Our target was a blue (type 1) copper domain-containing protein from Actinomycetota, possibly just one domain of it: MQRSTKVTLAAVLFSSVLAACGGSSASESVVIPDTVGLEVHAVSGLKFDASSYTATAGDIEVAYVNEDSIRHTLVVVEGDTKVGSFELKVNKSGDVDLGTINLPAGNYVLLCTVPGHQNMKADLTVK

We started from this 63-residue minibinder: SRELRRRFMRAMRKIMVLPEQAQRAFREALREFRRTGDYDLLREFFADDDAEDMARYTRRYLQ

Computed backbone of the complex, before any changes:
Amino acid sequence: MQRSTKVTLAAVLFSSVLAACGGSSASESVVIPDTVGLEVHAVSGLKFDASSYTATAGDIEVAYVNEDSIRHTLVVVEGDTKVGSFELKVNKSGDVDLGTINLPAGNYVLLCTVPGHQNMKADLTVK
Amino acid sequence: SRELRRRFMRAMRKIMVLPEQAQRAFREALREFRRTGDYDLLREFFADDDAEDMARYTRRYLQ
Repeated sequence: MQRSTKVTLAAVLFSSVLAACGGSSASESVVIPDTVGLEVHAVSGLKFDASSYTATAGDIEVAYVNEDSIRHTLVVVEGDTKVGSFELKVNKSGDVDLGTINLPAGNYVLLCTVPGHQNMKADLTVK
Repeated sequence: SRELRRRFMRAMRKIMVLPEQAQRAFREALREFRRTGDYDLLREFFADDDAEDMARYTRRYLQ
């Protein structure tokens, strides 16, 4: 009877989120909170999914998503100095890590710190 | 044995498809792991299960 209408509304959202329960699609299971102000993906070829990013000054919630098959990290650098102890780590394909960093307005660099990944970097402009 | 060797080779192939600089960094880490037994050297490159398979195979067969 009517169970399918209520289930369809909630199940459509849940089915999209739970497509992994249907057997296959891990990428469709990745959930990034709406509060995230900076989303960075590690991709094949030892690079991030963009060469530059922007964010709003203050407390920034960062999501780091691994689309690659090896471990990657994410740190924030200002000049030659790593900002605080902030570090996100993703170990395998589909991993998501979340963290918050407080940044005043300025220009920063995002880096991967895995040995041999020295050219894996992007600009971050915080306004 | 054969399963450990298969897991080791699968993990190694993830390194072998990388640019030469990254492959060289891993070869240096593996060489130092063989010398010192420092497992953290391998965990810099892999998820824990791949690093464990790499370490076990290397200790048993690549001395």

The site was made of target loops. They offered nonpolar surface at Leu46, Ile70, Val114 and Pro115, alongside polar residues such as Arg71, Asn91 and Gln118. Each round tested a variant of the best design so far, which I'll call the parent sequence. Every structure and every effect on binding came from computation, not experiment.

Round one was Glu44His, in the binder's third helix. The glutamate lay against target Pro115 and made a backbone hydrogen bond to target Arg71. The swap was expected to weaken the complex, so the parent sequence stayed. The variant could not be placed reliably on the target. Perhaps a largely neutral ring suited the neighborhood of an arginine less well than a flexible acid did.

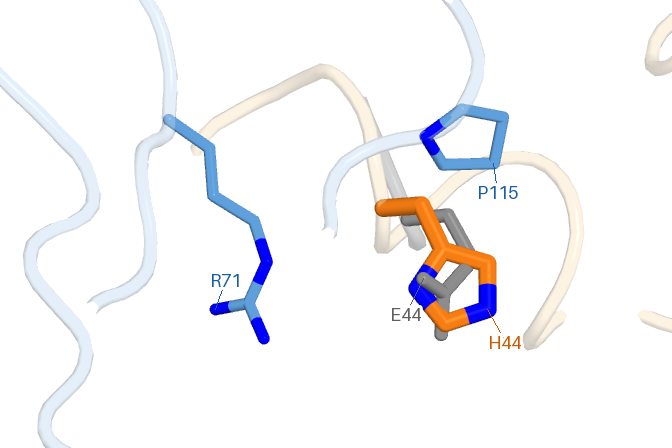
Glu44His is shown beside target Arg71 and Pro115, with the old side chain gray, the new one orange and target residues blue. In every panel, a dashed line is a polar contact in that particular model; the text goes by what most predictions agree on, which may be fewer bonds.

Round two was Leu18Gly, in the loop after the binder's first helix, where the leucine rested on target Leu46 and Ile70. Compared with the parent sequence, it gave looser predicted binding and was dropped. No dependable binding arrangement emerged. Glycine has no side chain, so the swap presumably left those two hydrophobic residues uncovered.

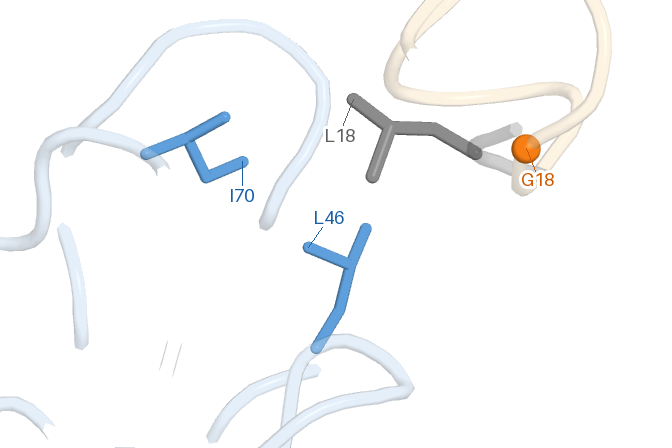
Leu18Gly is overlaid on the parent's pose, with target Leu46 and Ile70.

Round three was Ala22Ser, in the binder's second helix. The alanine just grazed target Leu46, Gly116 and His117. The swap left us a weaker binder in the prediction and was not kept. Its position on the target was uncertain, but a hydroxyl may have been costly to bury where a methyl group had sat.

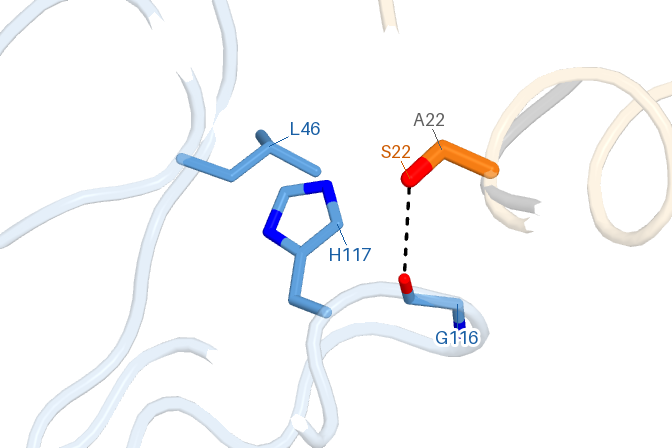
Ala22Ser is shown with target Leu46, Gly116 and His117.

Round four, Glu44Tyr, returned to the binder glutamate that contacted target Arg71 and Pro115. With tyrosine there, the target was predicted to find the binder a looser partner, and glutamate stayed. The modelled complex was too uncertain to read. Both histidine and tyrosine removed a negative charge and added a ring, and either change could have been responsible.

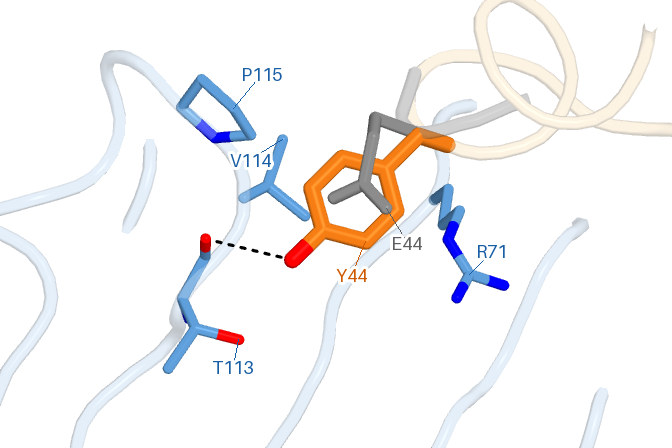
Glu44Tyr is shown with target Arg71, Thr113, Val114 and Pro115.

Round five was Pro19Val, at a binder loop residue that leaned on target Leu46. In this variant the computed hold on the target was weaker, so proline remained. No trustworthy placement was found. Valine is also nonpolar, which suggests that proline's ring shape, or its restraint on the backbone, mattered to the loop.

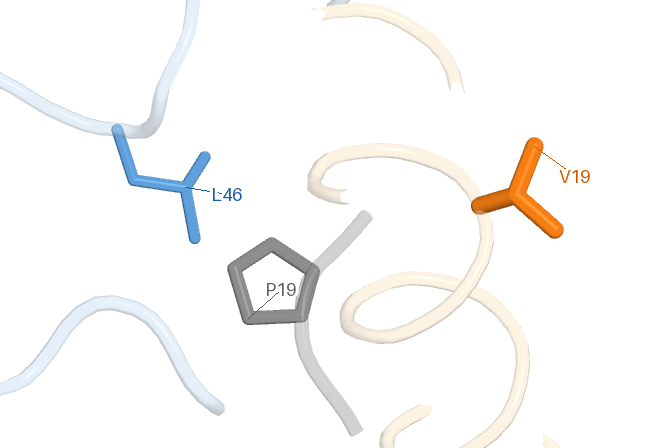
Pro19Val is overlaid on the parent's pose, beside target Leu46.

Round six tested Lys14Met, in the binder's first helix, where the lysine lay against target Ile70. The computed verdict was a loss, and the parent sequence stood. Methionine might seem a natural partner for isoleucine, yet the variant had no reliable docked position. The lysine may have contributed through its charge as well as its hydrocarbon stem.

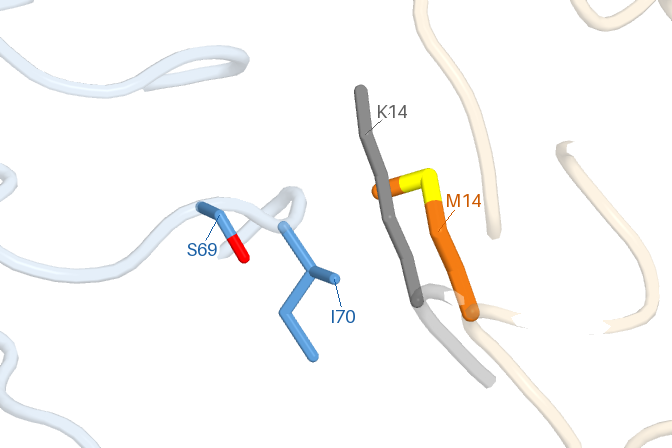
Lys14Met is shown with target Ser69 and Ile70.

Round seven was Ala47Ser, in the loop after the binder's third helix. The alanine sat against target Asn91. This swap was expected to strengthen the complex greatly, and the variant became the parent sequence. Ser47 now made a backbone-to-backbone hydrogen bond with that asparagine. Since the bond did not use the hydroxyl, serine probably acted indirectly, favoring a loop shape that brought the two main chains together.

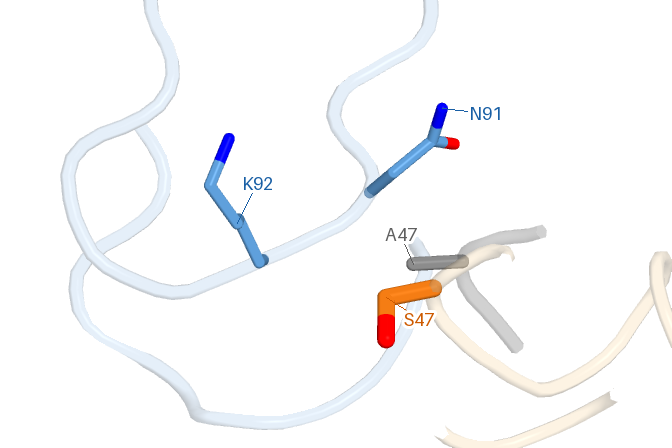
Ala47Ser is shown with target Asn91 and Lys92.

Round eight was Lys14Val. In the new parent, this binder lysine touched both Ser69 and Ile70 of the target. Against that parent, valine produced far looser predicted binding and was rejected. There was no credible pose to inspect. As with methionine, a nonpolar replacement fell short, which again pointed to a long side chain with a charged tip.

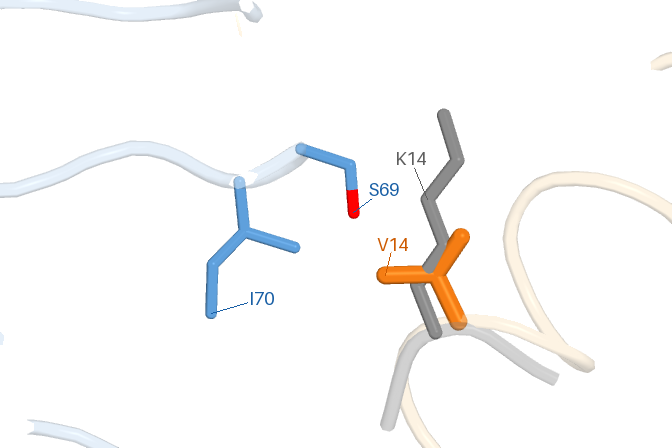
Lys14Val is shown with target Ser69 and Ile70.

Round nine combined two swaps, Phe45Val/Phe46Leu. Binder Phe45, in the third helix, covered target Val114 and Pro115 and shared a main-chain hydrogen bond with target Arg71. Its loop neighbor Phe46 only brushed target Arg71 and Asn91. The pair left a much weaker binder, as modelled, and was discarded.

Val45 retained only target Pro115, and the new leucine grazed target Arg71. Elsewhere, binder Lys14 lost target Ser69, binder Leu18 lost target Leu46, and binder Glu44 lost a salt bridge it had been making with target Arg71. Valine was plausibly too short to replace the ring, though this round alone could not separate the swaps.

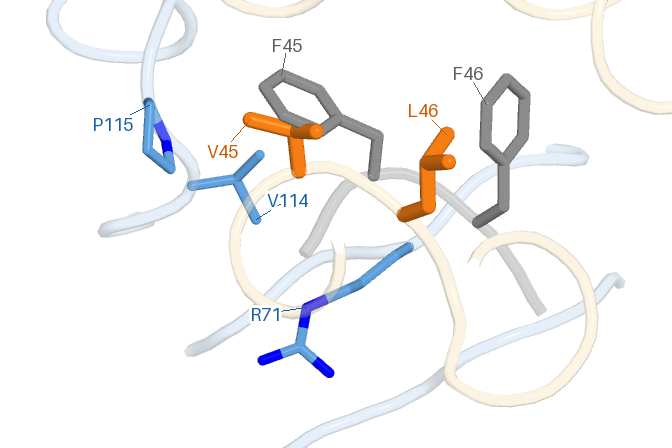
Phe45Val/Phe46Leu is shown with target Arg71, Val114 and Pro115.

Round ten, Phe46Ser, changed just the binder loop phenylalanine that skimmed target Arg71 and Asn91. The target was expected to find this variant a looser partner, so it went no further. Serine kept both light contacts, but the main-chain bond between binder Ser47 and target Asn91 disappeared. A small polar residue may have given the loop too little support.

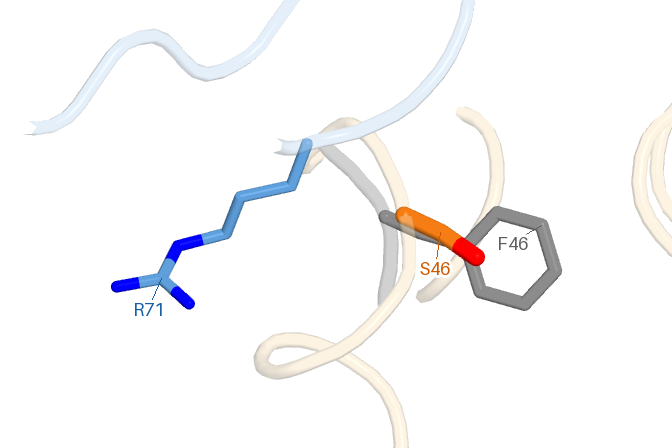
Phe46Ser is shown beside target Arg71.

Round eleven tried Phe46Leu alone, replacing the same ring at the edge of target Arg71 and Asn91. The binder's predicted hold was stronger, and this became the parent sequence. The leucine lightly touched target Ile70 as well as Arg71 and Asn91, and binder Ser47 gained contact with target Lys92.

However, the binder's Glu44 salt bridge and Ser47 main-chain bond were both gone, so the contacts did not fully explain the gain, and neither bond looked indispensable. Leucine may have supplied hydrophobic bulk in a better-fitting shape. The result also made Phe45Val the likely cause of the loss in round nine.

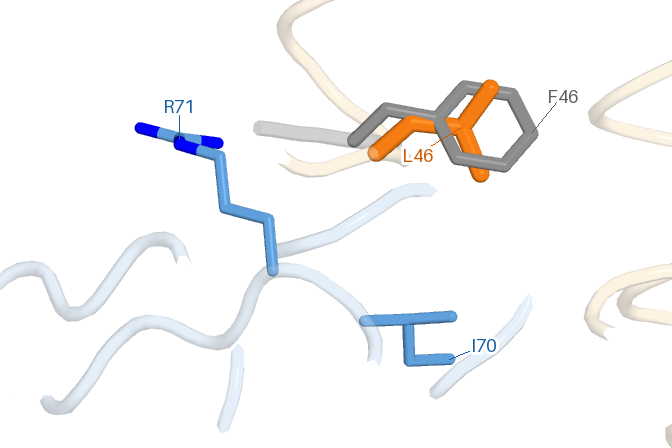
Phe46Leu is shown with target Ile70 and Arg71.

Round twelve tested Leu46Lys, at the binder's new leucine, with its glancing contacts to target Ile70, Arg71 and Asn91. The computed verdict was a large loss, and leucine stayed. The variant could not be positioned with confidence. A positive charge near the target arginine was probably unwelcome, and lysine and serine together suggested that this position needed a nonpolar residue.

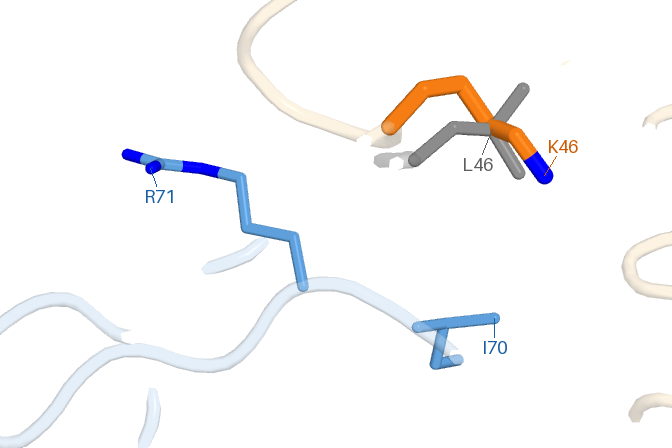
The binder's Leu46Lys swap is shown with target Ile70 and Arg71.

Round thirteen was Asp48Thr, in the binder's fourth helix. The aspartate was hydrogen-bonded to target Asn91, with both backbone and side-chain atoms involved. The swap was expected to leave the complex about as strong as before, and the parent sequence was retained. Threonine made only faint contact with that asparagine. The contacts did not explain why this cost so little, though the bonds may have barely repaid the price of drawing a charge out of water.

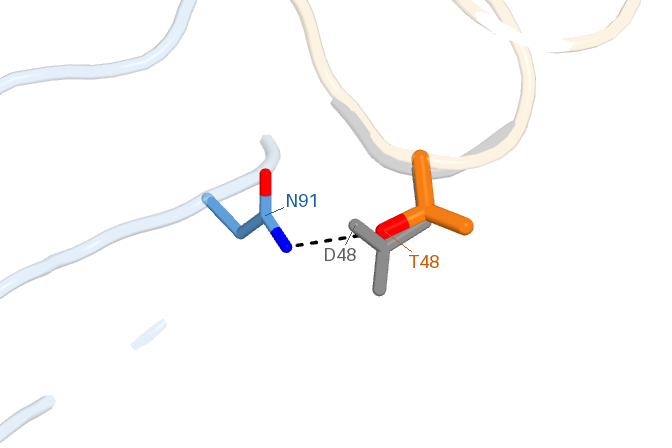
Asp48Thr is shown beside target Asn91.

Round fourteen was Ala22Ser/Asp50Ser. Binder Ala22 by now sat against target Gly116, while binder Asp50, in the fourth helix, scarcely reached target Ser69. Relative to the parent sequence, the pair produced far looser modelled binding and was set aside. No reliable structure of the complex resulted. Ala22Ser had been unfavorable alone in an earlier parent, making it a reasonable suspect, but Asp50Ser could have contributed too.

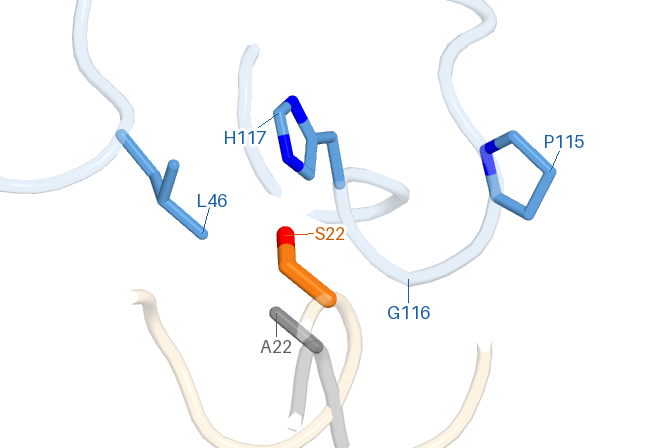
Ala22Ser is overlaid on the parent's pose, with target Leu46, Pro115, Gly116 and His117.

Round fifteen was Tyr39Glu/Asp48Asn. Binder Tyr39, in the third helix, had no lasting contact with the target, and binder Asp48 had its hydrogen bonds to target Asn91. Together the swaps left a stronger binder in the prediction, and both were carried forward. Glu39 likewise made no consistent contact, and Asn48 preserved the bonds, so the contacts offered no explanation. A neutral amide might have been easier to bury, or the glutamate might have altered the helix or the charge distribution. Neither swap was tested alone.

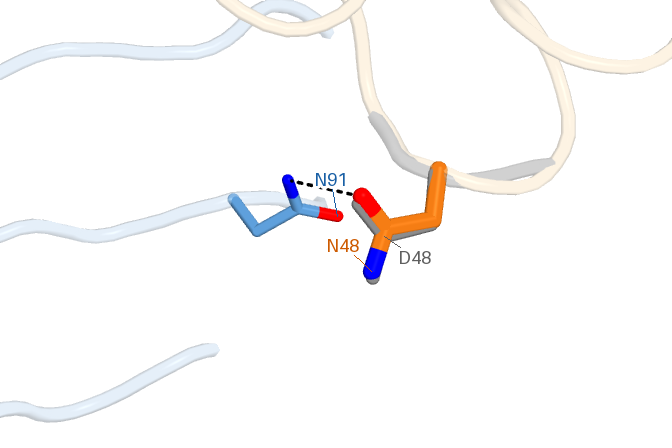
Asp48Asn is shown beside target Asn91.

Round sixteen applied Leu18Gly to this newer parent, where the binder leucine still lay across target Leu46 and Ile70. The variant's computed hold was far weaker, and leucine was kept. Gly18 had no stable contact with the target. Binder Gln21 picked up target Gly116, but binder Asn48 lost its hydrogen bonds to target Asn91. Removing one hydrophobic anchor seemed to disturb other parts of the interface as well.

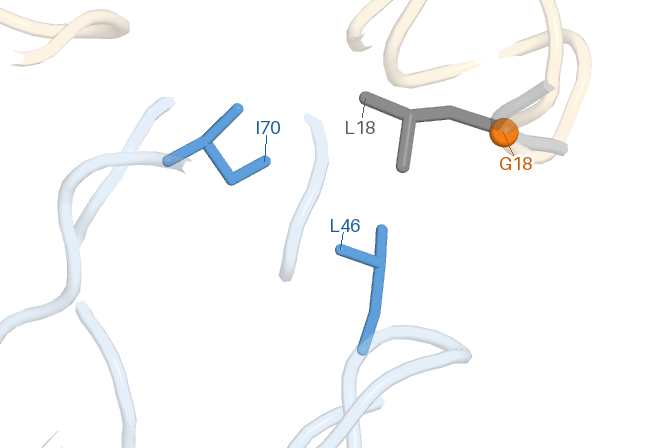
Leu18Gly is shown with target Leu46 and Ile70.

The best design overall was therefore the one from round fifteen. It carried Tyr39Glu/Phe46Leu/Ala47Ser/Asp48Asn, had a confidently modelled interface, and was predicted to bind far better than the start.

Its sequence was: SRELRRRFMRAMRKIMVLPEQAQRAFREALREFRRTGDEDLLREFLSNDDAEDMARYTRRYLQ

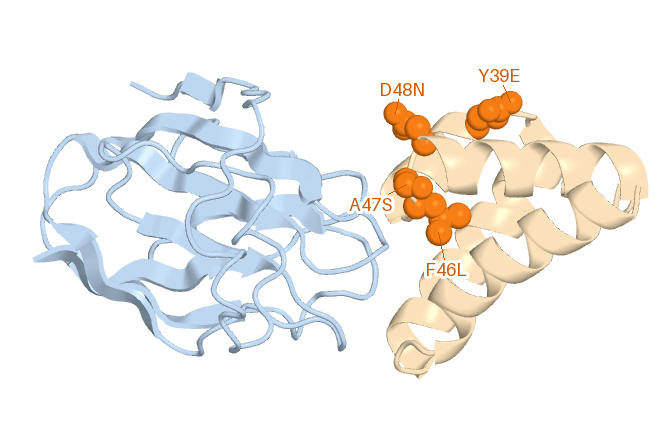
The whole final complex is shown with the target pale blue, the binder pale orange and the side chains that differ from the start as orange spheres.

So what did this target want from a binder? The predictions favored nonpolar cover for its loops. Binder Leu18 spanned target Leu46 and Ile70, with binder Pro19 beside it, and binder Phe45 laid a large ring over target Val114 and Pro115. Small alanines at binder positions 22 and 25 fitted against target Gly116 and Pro115, while binder Gln21 met target Gln118, although positions 21 and 25 were never varied. Long charged side chains were preferred at binder Lys14, near target Ser69, and binder Glu44, near target Arg71.

Around target Asn91 and Lys92, the predictions favored a binder loop with leucine at 46 and serine at 47, the serine giving the one large gain. Binder position 48 was more tolerant, and its asparagine was tested only together with Glu39.

The binder changes to avoid, by these predictions, were glycine at 18, valine at 19, methionine or valine at 14, histidine or tyrosine at 44, and probably valine at 45. The same went for serine at 22 and serine or lysine at 46, two positions that hardly touched the target when first varied and still appeared to need nonpolar side chains.